# Designing a minibinder against ClpS

A methionine on a target helix sits at the centre of this site, with hydrophobic neighbours close by and charged residues around the rim. The target is ClpS, the ATP-dependent Clp protease adapter protein, from the Sinorhizobium/Ensifer group. None of these binders has been made or tested: structures and outcomes alike are computed.

Target sequence: MSDNEVAPKRKTRVKPKLERPRLYKVILVNDDYTPRDFVVMVLKAIFRMSEEAGYRVMMTAHKLGTSVVVVCARDIAETKAKEATDLGKEAGFPLMFTTEPEE

Starting binder, 80 residues: SQEETAKRYIKETRSLLSELRRLVDEKKSAGFDIEDLEKRYKGAERFFSVALAIFADTGKAKYFVFAIQAAKRGIAVARQ

That methionine is target Met41. The starting binder surrounds it with Phe47 and Val50 from its second helix and Tyr63 and Phe66 from its third. Each design makes one change to the running best, initially this starting sequence, and only improvements are carried forward.

1. Q: What does Tyr63Lys, in the binder's third helix, do to binding? A: It is predicted to impair binding severely. Tyrosine lies against target Asp37, Met41 and Glu51 and hydrogen-bonds to Glu51. With lysine, the binder has no reliable modelled position. A positive charge near those acids apparently cannot replace the ring and its hydroxyl, so Tyr63 stays.

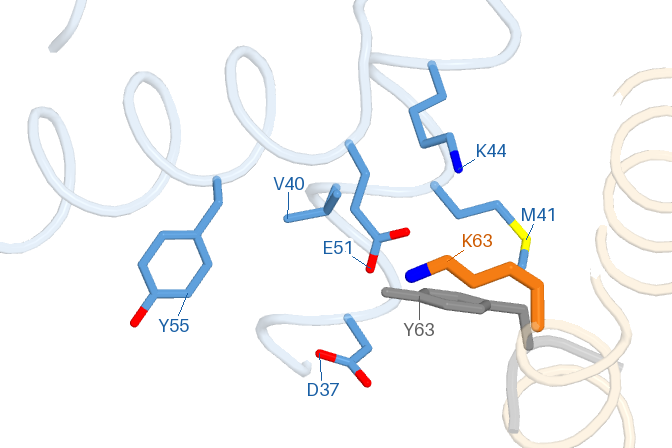
Tyr63Lys, with the old side chain gray, the new one orange, and target residues including Asp37, Met41 and Glu51 blue. In every panel, a dashed line is a polar contact in that particular model; the text goes by what most predictions agree on, which may be fewer bonds.

2. Q: True or false: relative to the running best, Lys62Thr in the third helix would favor binding? A: False; it is predicted to disfavor binding. Lysine rests against target Asp37 and forms a salt bridge with it, while the short, neutral threonine makes no lasting contact. Losing that pairing may matter in this design, and threonine may also suit the helix poorly. Lys62 stays.

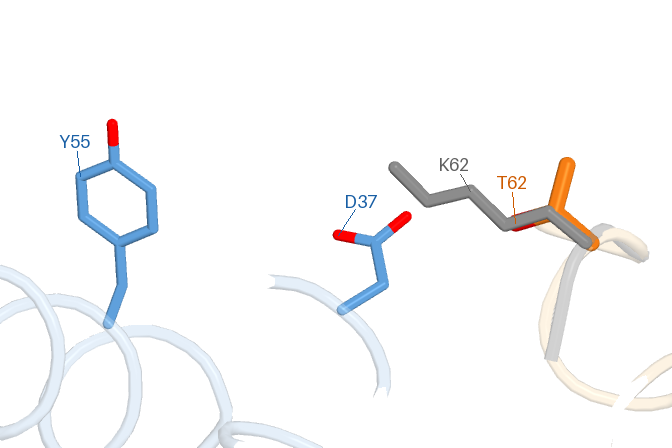
Lys62Thr, with target Asp37 and Tyr55.

3. Q: Does Arg40Tyr, in the second helix, damage binding? A: It doesn't; predicted binding is stable. Either side chain leans on target Glu90, suggesting that this contact needs no positive charge. Binder Gln69 gains a hydrogen bond to the backbone of target Ala91, without a net benefit. The running best keeps Arg40.

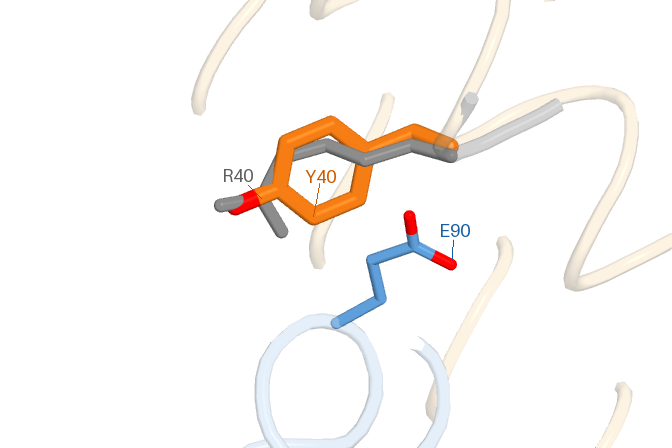
Arg40Tyr, with target Glu90.

4. Q: Does binding survive Ile54Trp, in the second helix, intact? A: No, it is predicted to weaken greatly. Isoleucine sits against target Lys44, whose long hydrocarbon stem offers a nonpolar surface. The tryptophan design yields no trustworthy complex, perhaps because this spot needs a particular shape that the large ring cannot match. Ile54 stays.

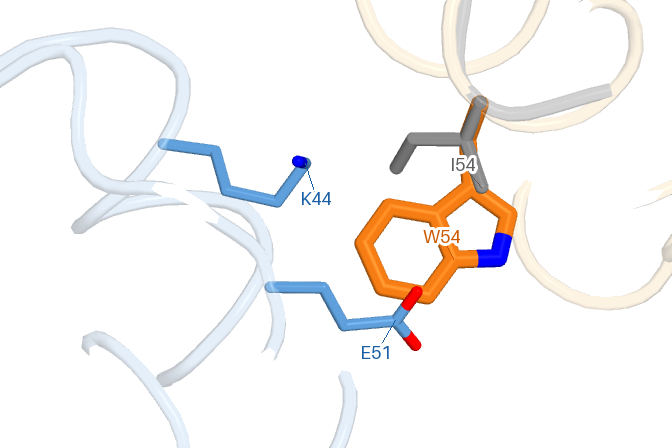
Ile54Trp laid onto the earlier design's pose, with target Lys44 and Glu51.

5. Q: Is Phe66Met, in the third helix, worth making? A: Probably not; binding is predicted to fall sharply. Phenylalanine covers target Pro35, Asp37, Phe38 and Met41, and with methionine the binder cannot be placed with confidence. Both residues are hydrophobic, so the likely difference is the ring's broad, rigid face. Phe66 stays.

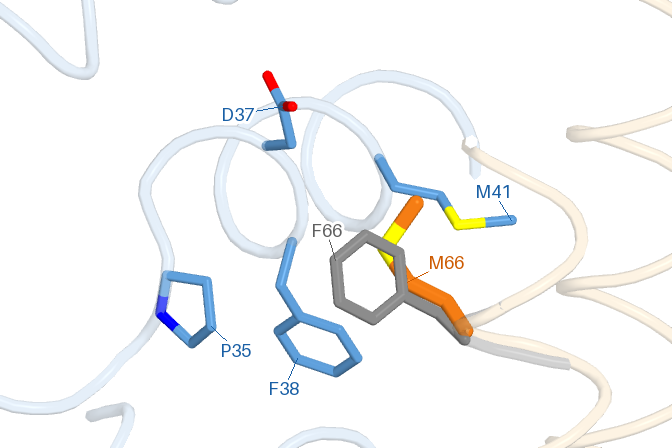
Phe66Met laid onto the earlier design's pose, with target Pro35, Asp37, Phe38 and Met41.

6. Q: What does Lys39Arg, in the second helix, do to binding? A: It leaves predicted binding about the same. Lysine forms a salt bridge with target Asp86, whereas arginine lies against target Glu90 and pairs with that acid instead. The trade appears even, and Lys39 stays.

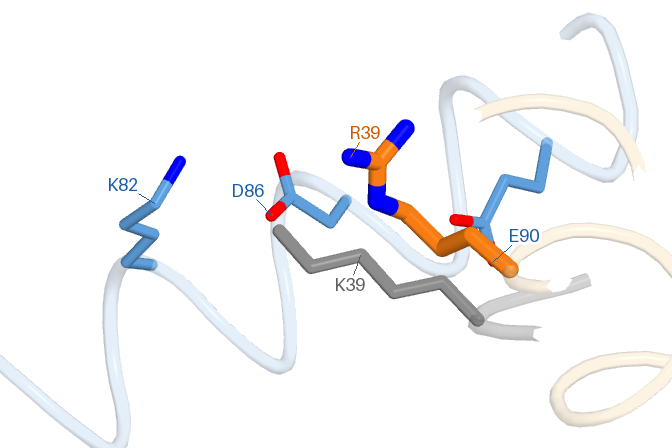
Lys39Arg, with target Lys82, Asp86 and Glu90.

7. Q: True or false: Arg46His, in the second helix, would favor binding? A: True, according to the prediction. Arginine touches target Ala45 and Ile46, while histidine settles against target Leu87. A compact ring may suit this hydrophobic surface better than a long, charged side chain. His46 joins the running best.

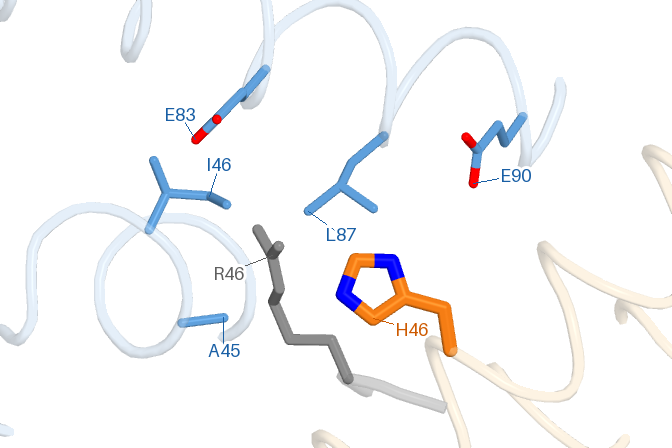
Arg46His, with target residues including Ala45, Ile46 and Leu87.

8. Q: Does Lys62Glu, in the third helix, damage binding? A: It does; predicted binding suffers badly. In the running best, Lys62 forms salt bridges with target Asp37 and Glu51. With glutamate, no dependable bound arrangement emerges. Reversing the charge probably turns attraction to these acids into repulsion, and the change is dropped.

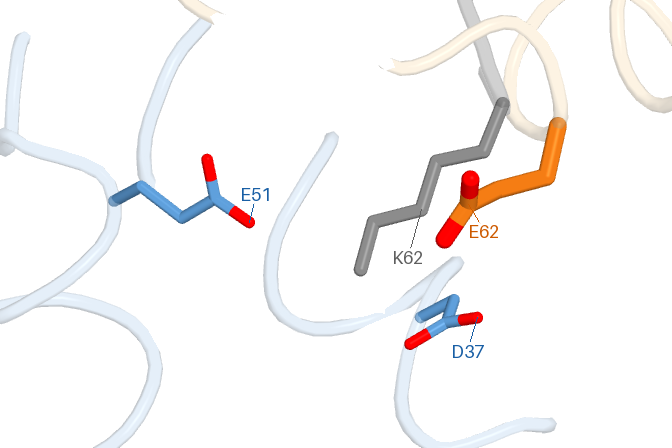
Lys62Glu, with target Asp37 and Glu51.

9. Q: Does binding survive Phe47Asn, in the second helix, intact? A: No, a large loss is predicted. Phenylalanine nestles among target Phe38, Met41, Leu87 and Ala91, while the asparagine design has no convincing placement. A small polar amide is probably a poor partner for this hydrophobic patch, so the running best is unchanged.

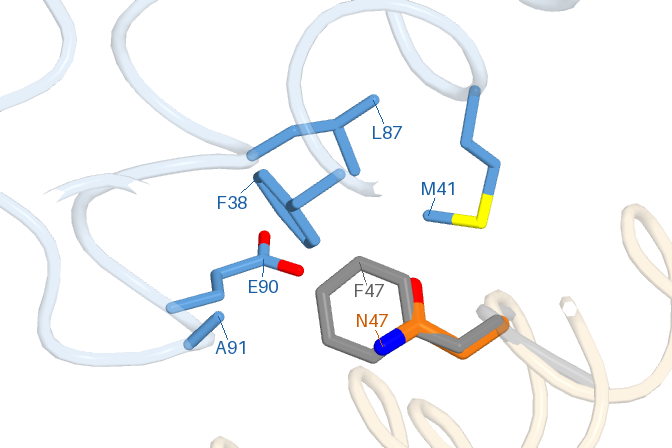
Phe47Asn laid onto the earlier design's pose, with target residues including Phe38, Met41, Leu87 and Ala91.

10. Q: With His46 now in the binder, is Tyr63Lys worth making? A: Probably not; binding is again predicted to fall steeply. The change removes the ring that meets target Asp37, Met41 and Glu51, along with its hydrogen bond to Glu51, and the binder's position becomes uncertain. The same result in both backgrounds suggests that Tyr63 is an anchor, and it stays.

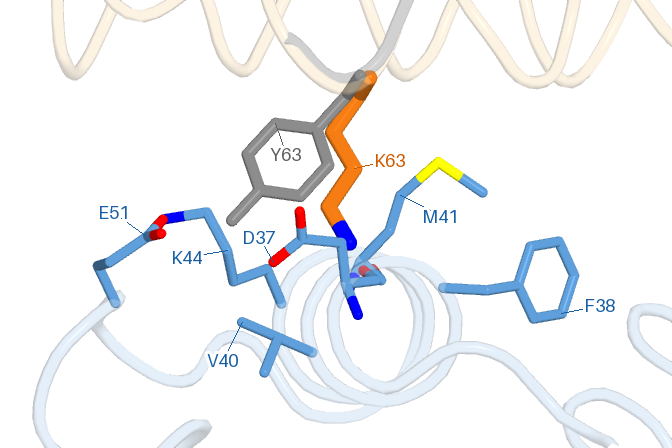
Tyr63Lys laid onto the earlier design's pose, with target residues including Asp37, Met41 and Glu51.

11. Q: What does Ile54Leu, in the second helix, do to binding? A: It greatly impairs predicted binding. Leucine keeps the contact with target Lys44 and adds Met41, but binder Tyr63 loses its packing against target Asp37 and Glu51. Moving the side chain's branch point may shift the fit enough to unsettle that tyrosine. Even a swap between isomers can be costly, and Ile54 stays.

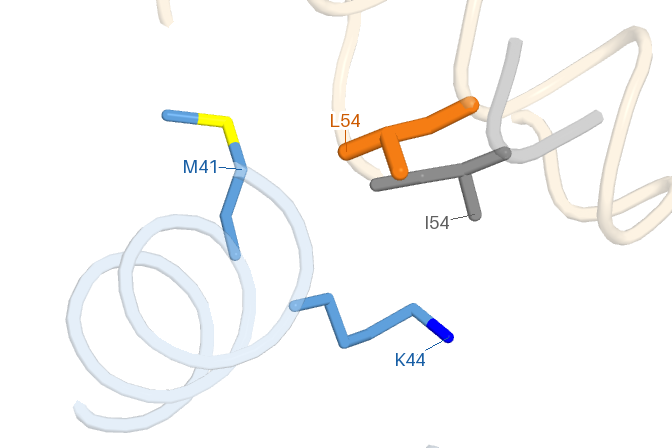
Ile54Leu, with target Met41 and Lys44.

12. Q: True or false: Thr58Ile, late in the second helix, would favor binding? A: True; a gain is predicted. Threonine only grazes target Lys44, whereas isoleucine rests against target Glu51. Binder Lys60 also gains a salt bridge to Glu51, although Tyr63 loses its packing there. The larger nonpolar side chain and the new charge pair may both contribute. Ile58 joins His46 in the running best.

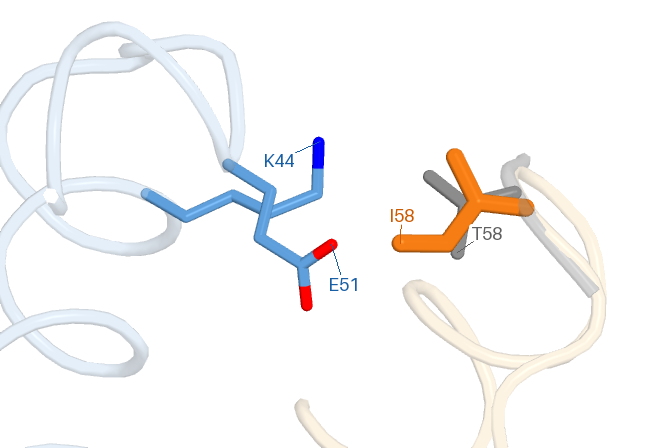
Thr58Ile, with target Lys44 and Glu51.

13. Q: Does Arg73Met, in the third helix, damage binding? A: It doesn't; computed binding holds steady. Arginine only brushes target Ala91 in the running best, and methionine makes no consistent contact. There seems to be little to lose here, and with nothing gained, Arg73 stays.

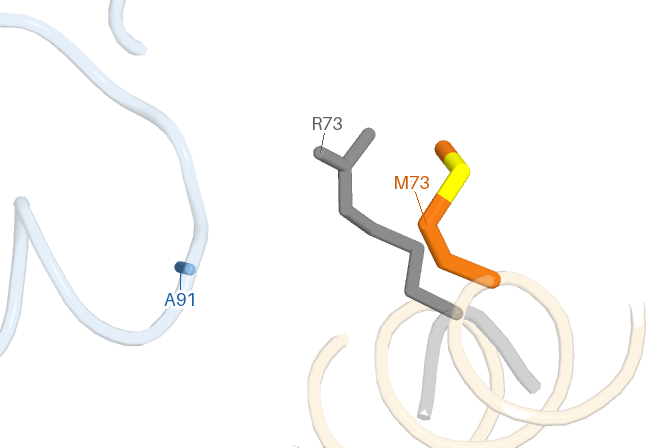
Arg73Met, with target Ala91.

14. Q: Does binding survive Phe47Leu, in the second helix, intact? A: Yes, and it is predicted to improve. Leucine keeps the contacts with target Phe38, Leu87, Glu90 and Ala91 but gives up Met41. Binder His46 now touches and hydrogen-bonds to target Glu90, and binder Ile54 reaches Met41. Meanwhile, binder Val50 and Phe66 lose target Ala45 and Met41, respectively. Unlike asparagine, leucine remains hydrophobic, and its smaller size relative to phenylalanine may let the helix settle better. Leu47 is carried forward.

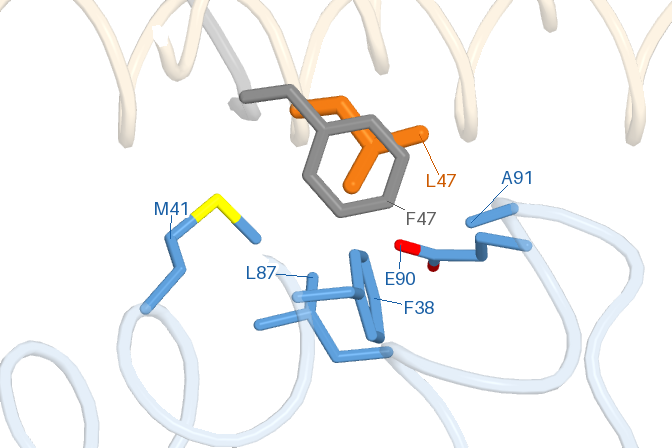
Phe47Leu, with target Phe38, Met41, Leu87, Glu90 and Ala91.

15. Q: Is Arg73Leu, in the third helix, worth making? A: Not for binding; no real change is expected. Arginine now hydrogen-bonds to the backbone of target Ala91. Leucine has no stable contact, while binder Phe66 regains target Met41. The hydrogen bond may be worth little, or the regained packing may offset its loss. Arg73 stays.

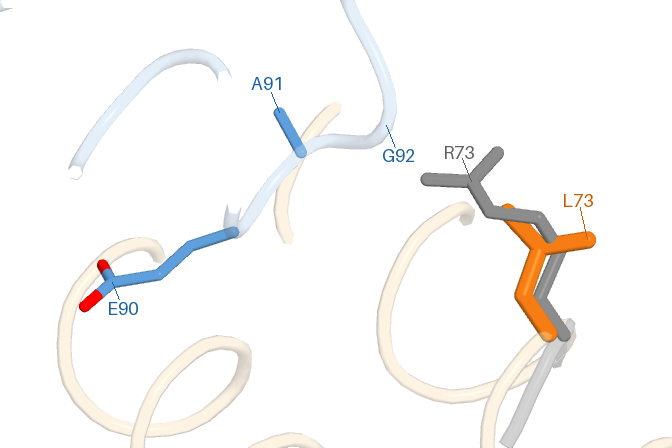
Arg73Leu, with target Glu90, Ala91 and Gly92.

16. Q: What does Lys60Thr, in the loop between the second and third helices, do to binding? A: It leaves predicted binding essentially unchanged. Lysine lies along target Glu51 and forms a salt bridge with it, while threonine scarcely reaches it. Binder Ile54 also loses target Met41. However, binder Lys62 picks up a salt bridge to Glu51, which may compensate. Lys60 stays.

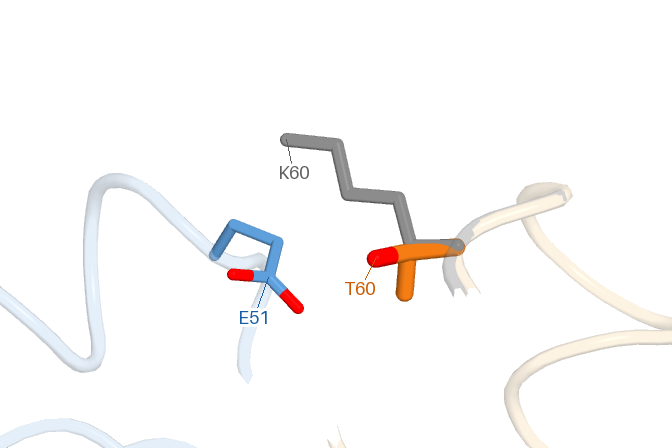
Lys60Thr, with target Glu51.

17. Q: True or false: Lys62Ala, in the third helix, would favor binding? A: False; binding is predicted to be about the same. Alanine gives up the packing and salt bridge with target Asp37. Binder Ile54 and Lys60 also stop packing against target Met41 and Glu51, respectively. The contacts do not explain why these losses are tolerated. Alanine may suit the helix better than threonine does, or this later running best may depend less on Lys62. The change is not kept.

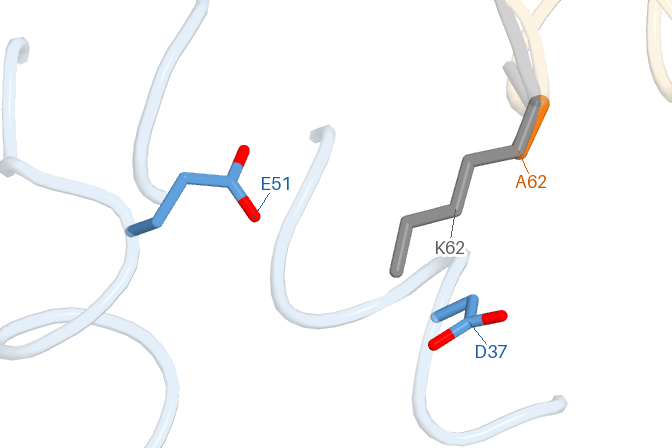
Lys62Ala, with target Asp37 and Glu51.

18. Q: Does Arg73Lys, in the third helix, damage binding? A: It doesn't; modelled binding is stable. Lysine keeps the charge but loses the hydrogen bond to the backbone of target Ala91 and finds no regular partner. Together with methionine and leucine, it suggests that this position contributes little. Arg73 stays.

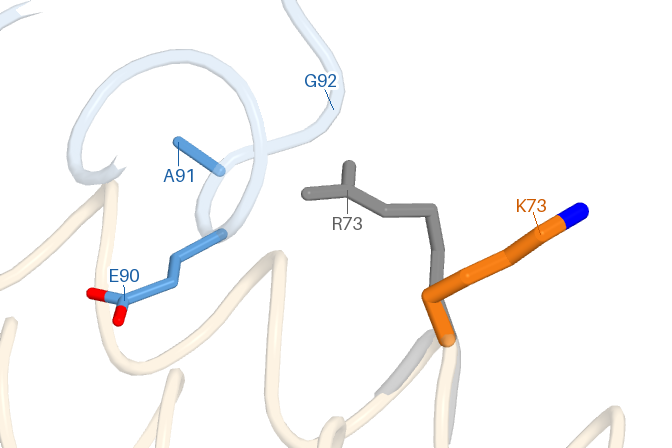
Arg73Lys, with target Glu90, Ala91 and Gly92.

The best design overall combines Arg46His, Phe47Leu and Thr58Ile. It is predicted to bind far better than the start, and its interface is modelled with confidence.

Final sequence: SQEETAKRYIKETRSLLSELRRLVDEKKSAGFDIEDLEKRYKGAEHLFSVALAIFADIGKAKYFVFAIQAAKRGIAVARQ

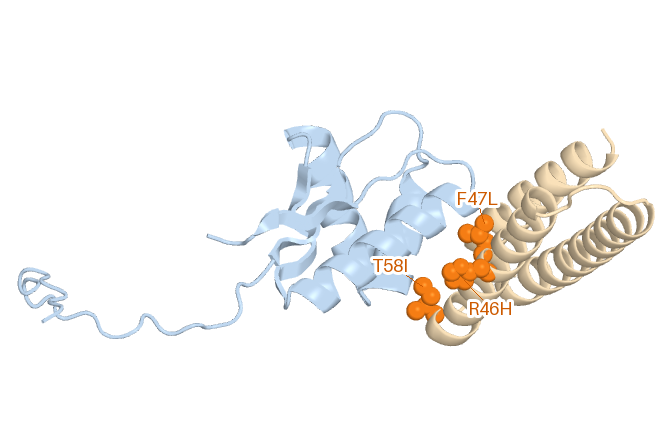
The whole final complex, with the target pale blue, the binder pale orange, and the changed side chains His46, Leu47 and Ile58 as orange spheres.

What, then, does ClpS want from a binder? The predictions favor closely fitted hydrophobic side chains around target Phe38, Met41 and Leu87. On the binder's third helix, that means aromatic rings: Tyr63 against target Met41 with a hydrogen bond to Glu51, and Phe66 over target Pro35, Asp37, Phe38 and Phe93. On the second helix, they favor leucine at 47 and isoleucine's particular shape at 54, supported by a compact histidine at 46 for target Leu87 and Glu90 and a nonpolar isoleucine at 58 for target Lys44 and Glu51. Binder Val50 also meets target Met41 and Leu87, and binder Asp57 pairs with target Lys44, though neither is varied here.

At the rim, the predictions tolerate the changes tried at binder positions 39, 40, 60 and 73, and accept lysine or alanine at 62 in the final background. They disfavor threonine at 62 in the starting design, and strongly disfavor glutamate there, beside target Asp37 and Glu51. The other changes to avoid, all with large predicted losses, are polar asparagine at 47, leucine or tryptophan at 54, and replacing the rings at 63 and 66 with flexible lysine and methionine, respectively.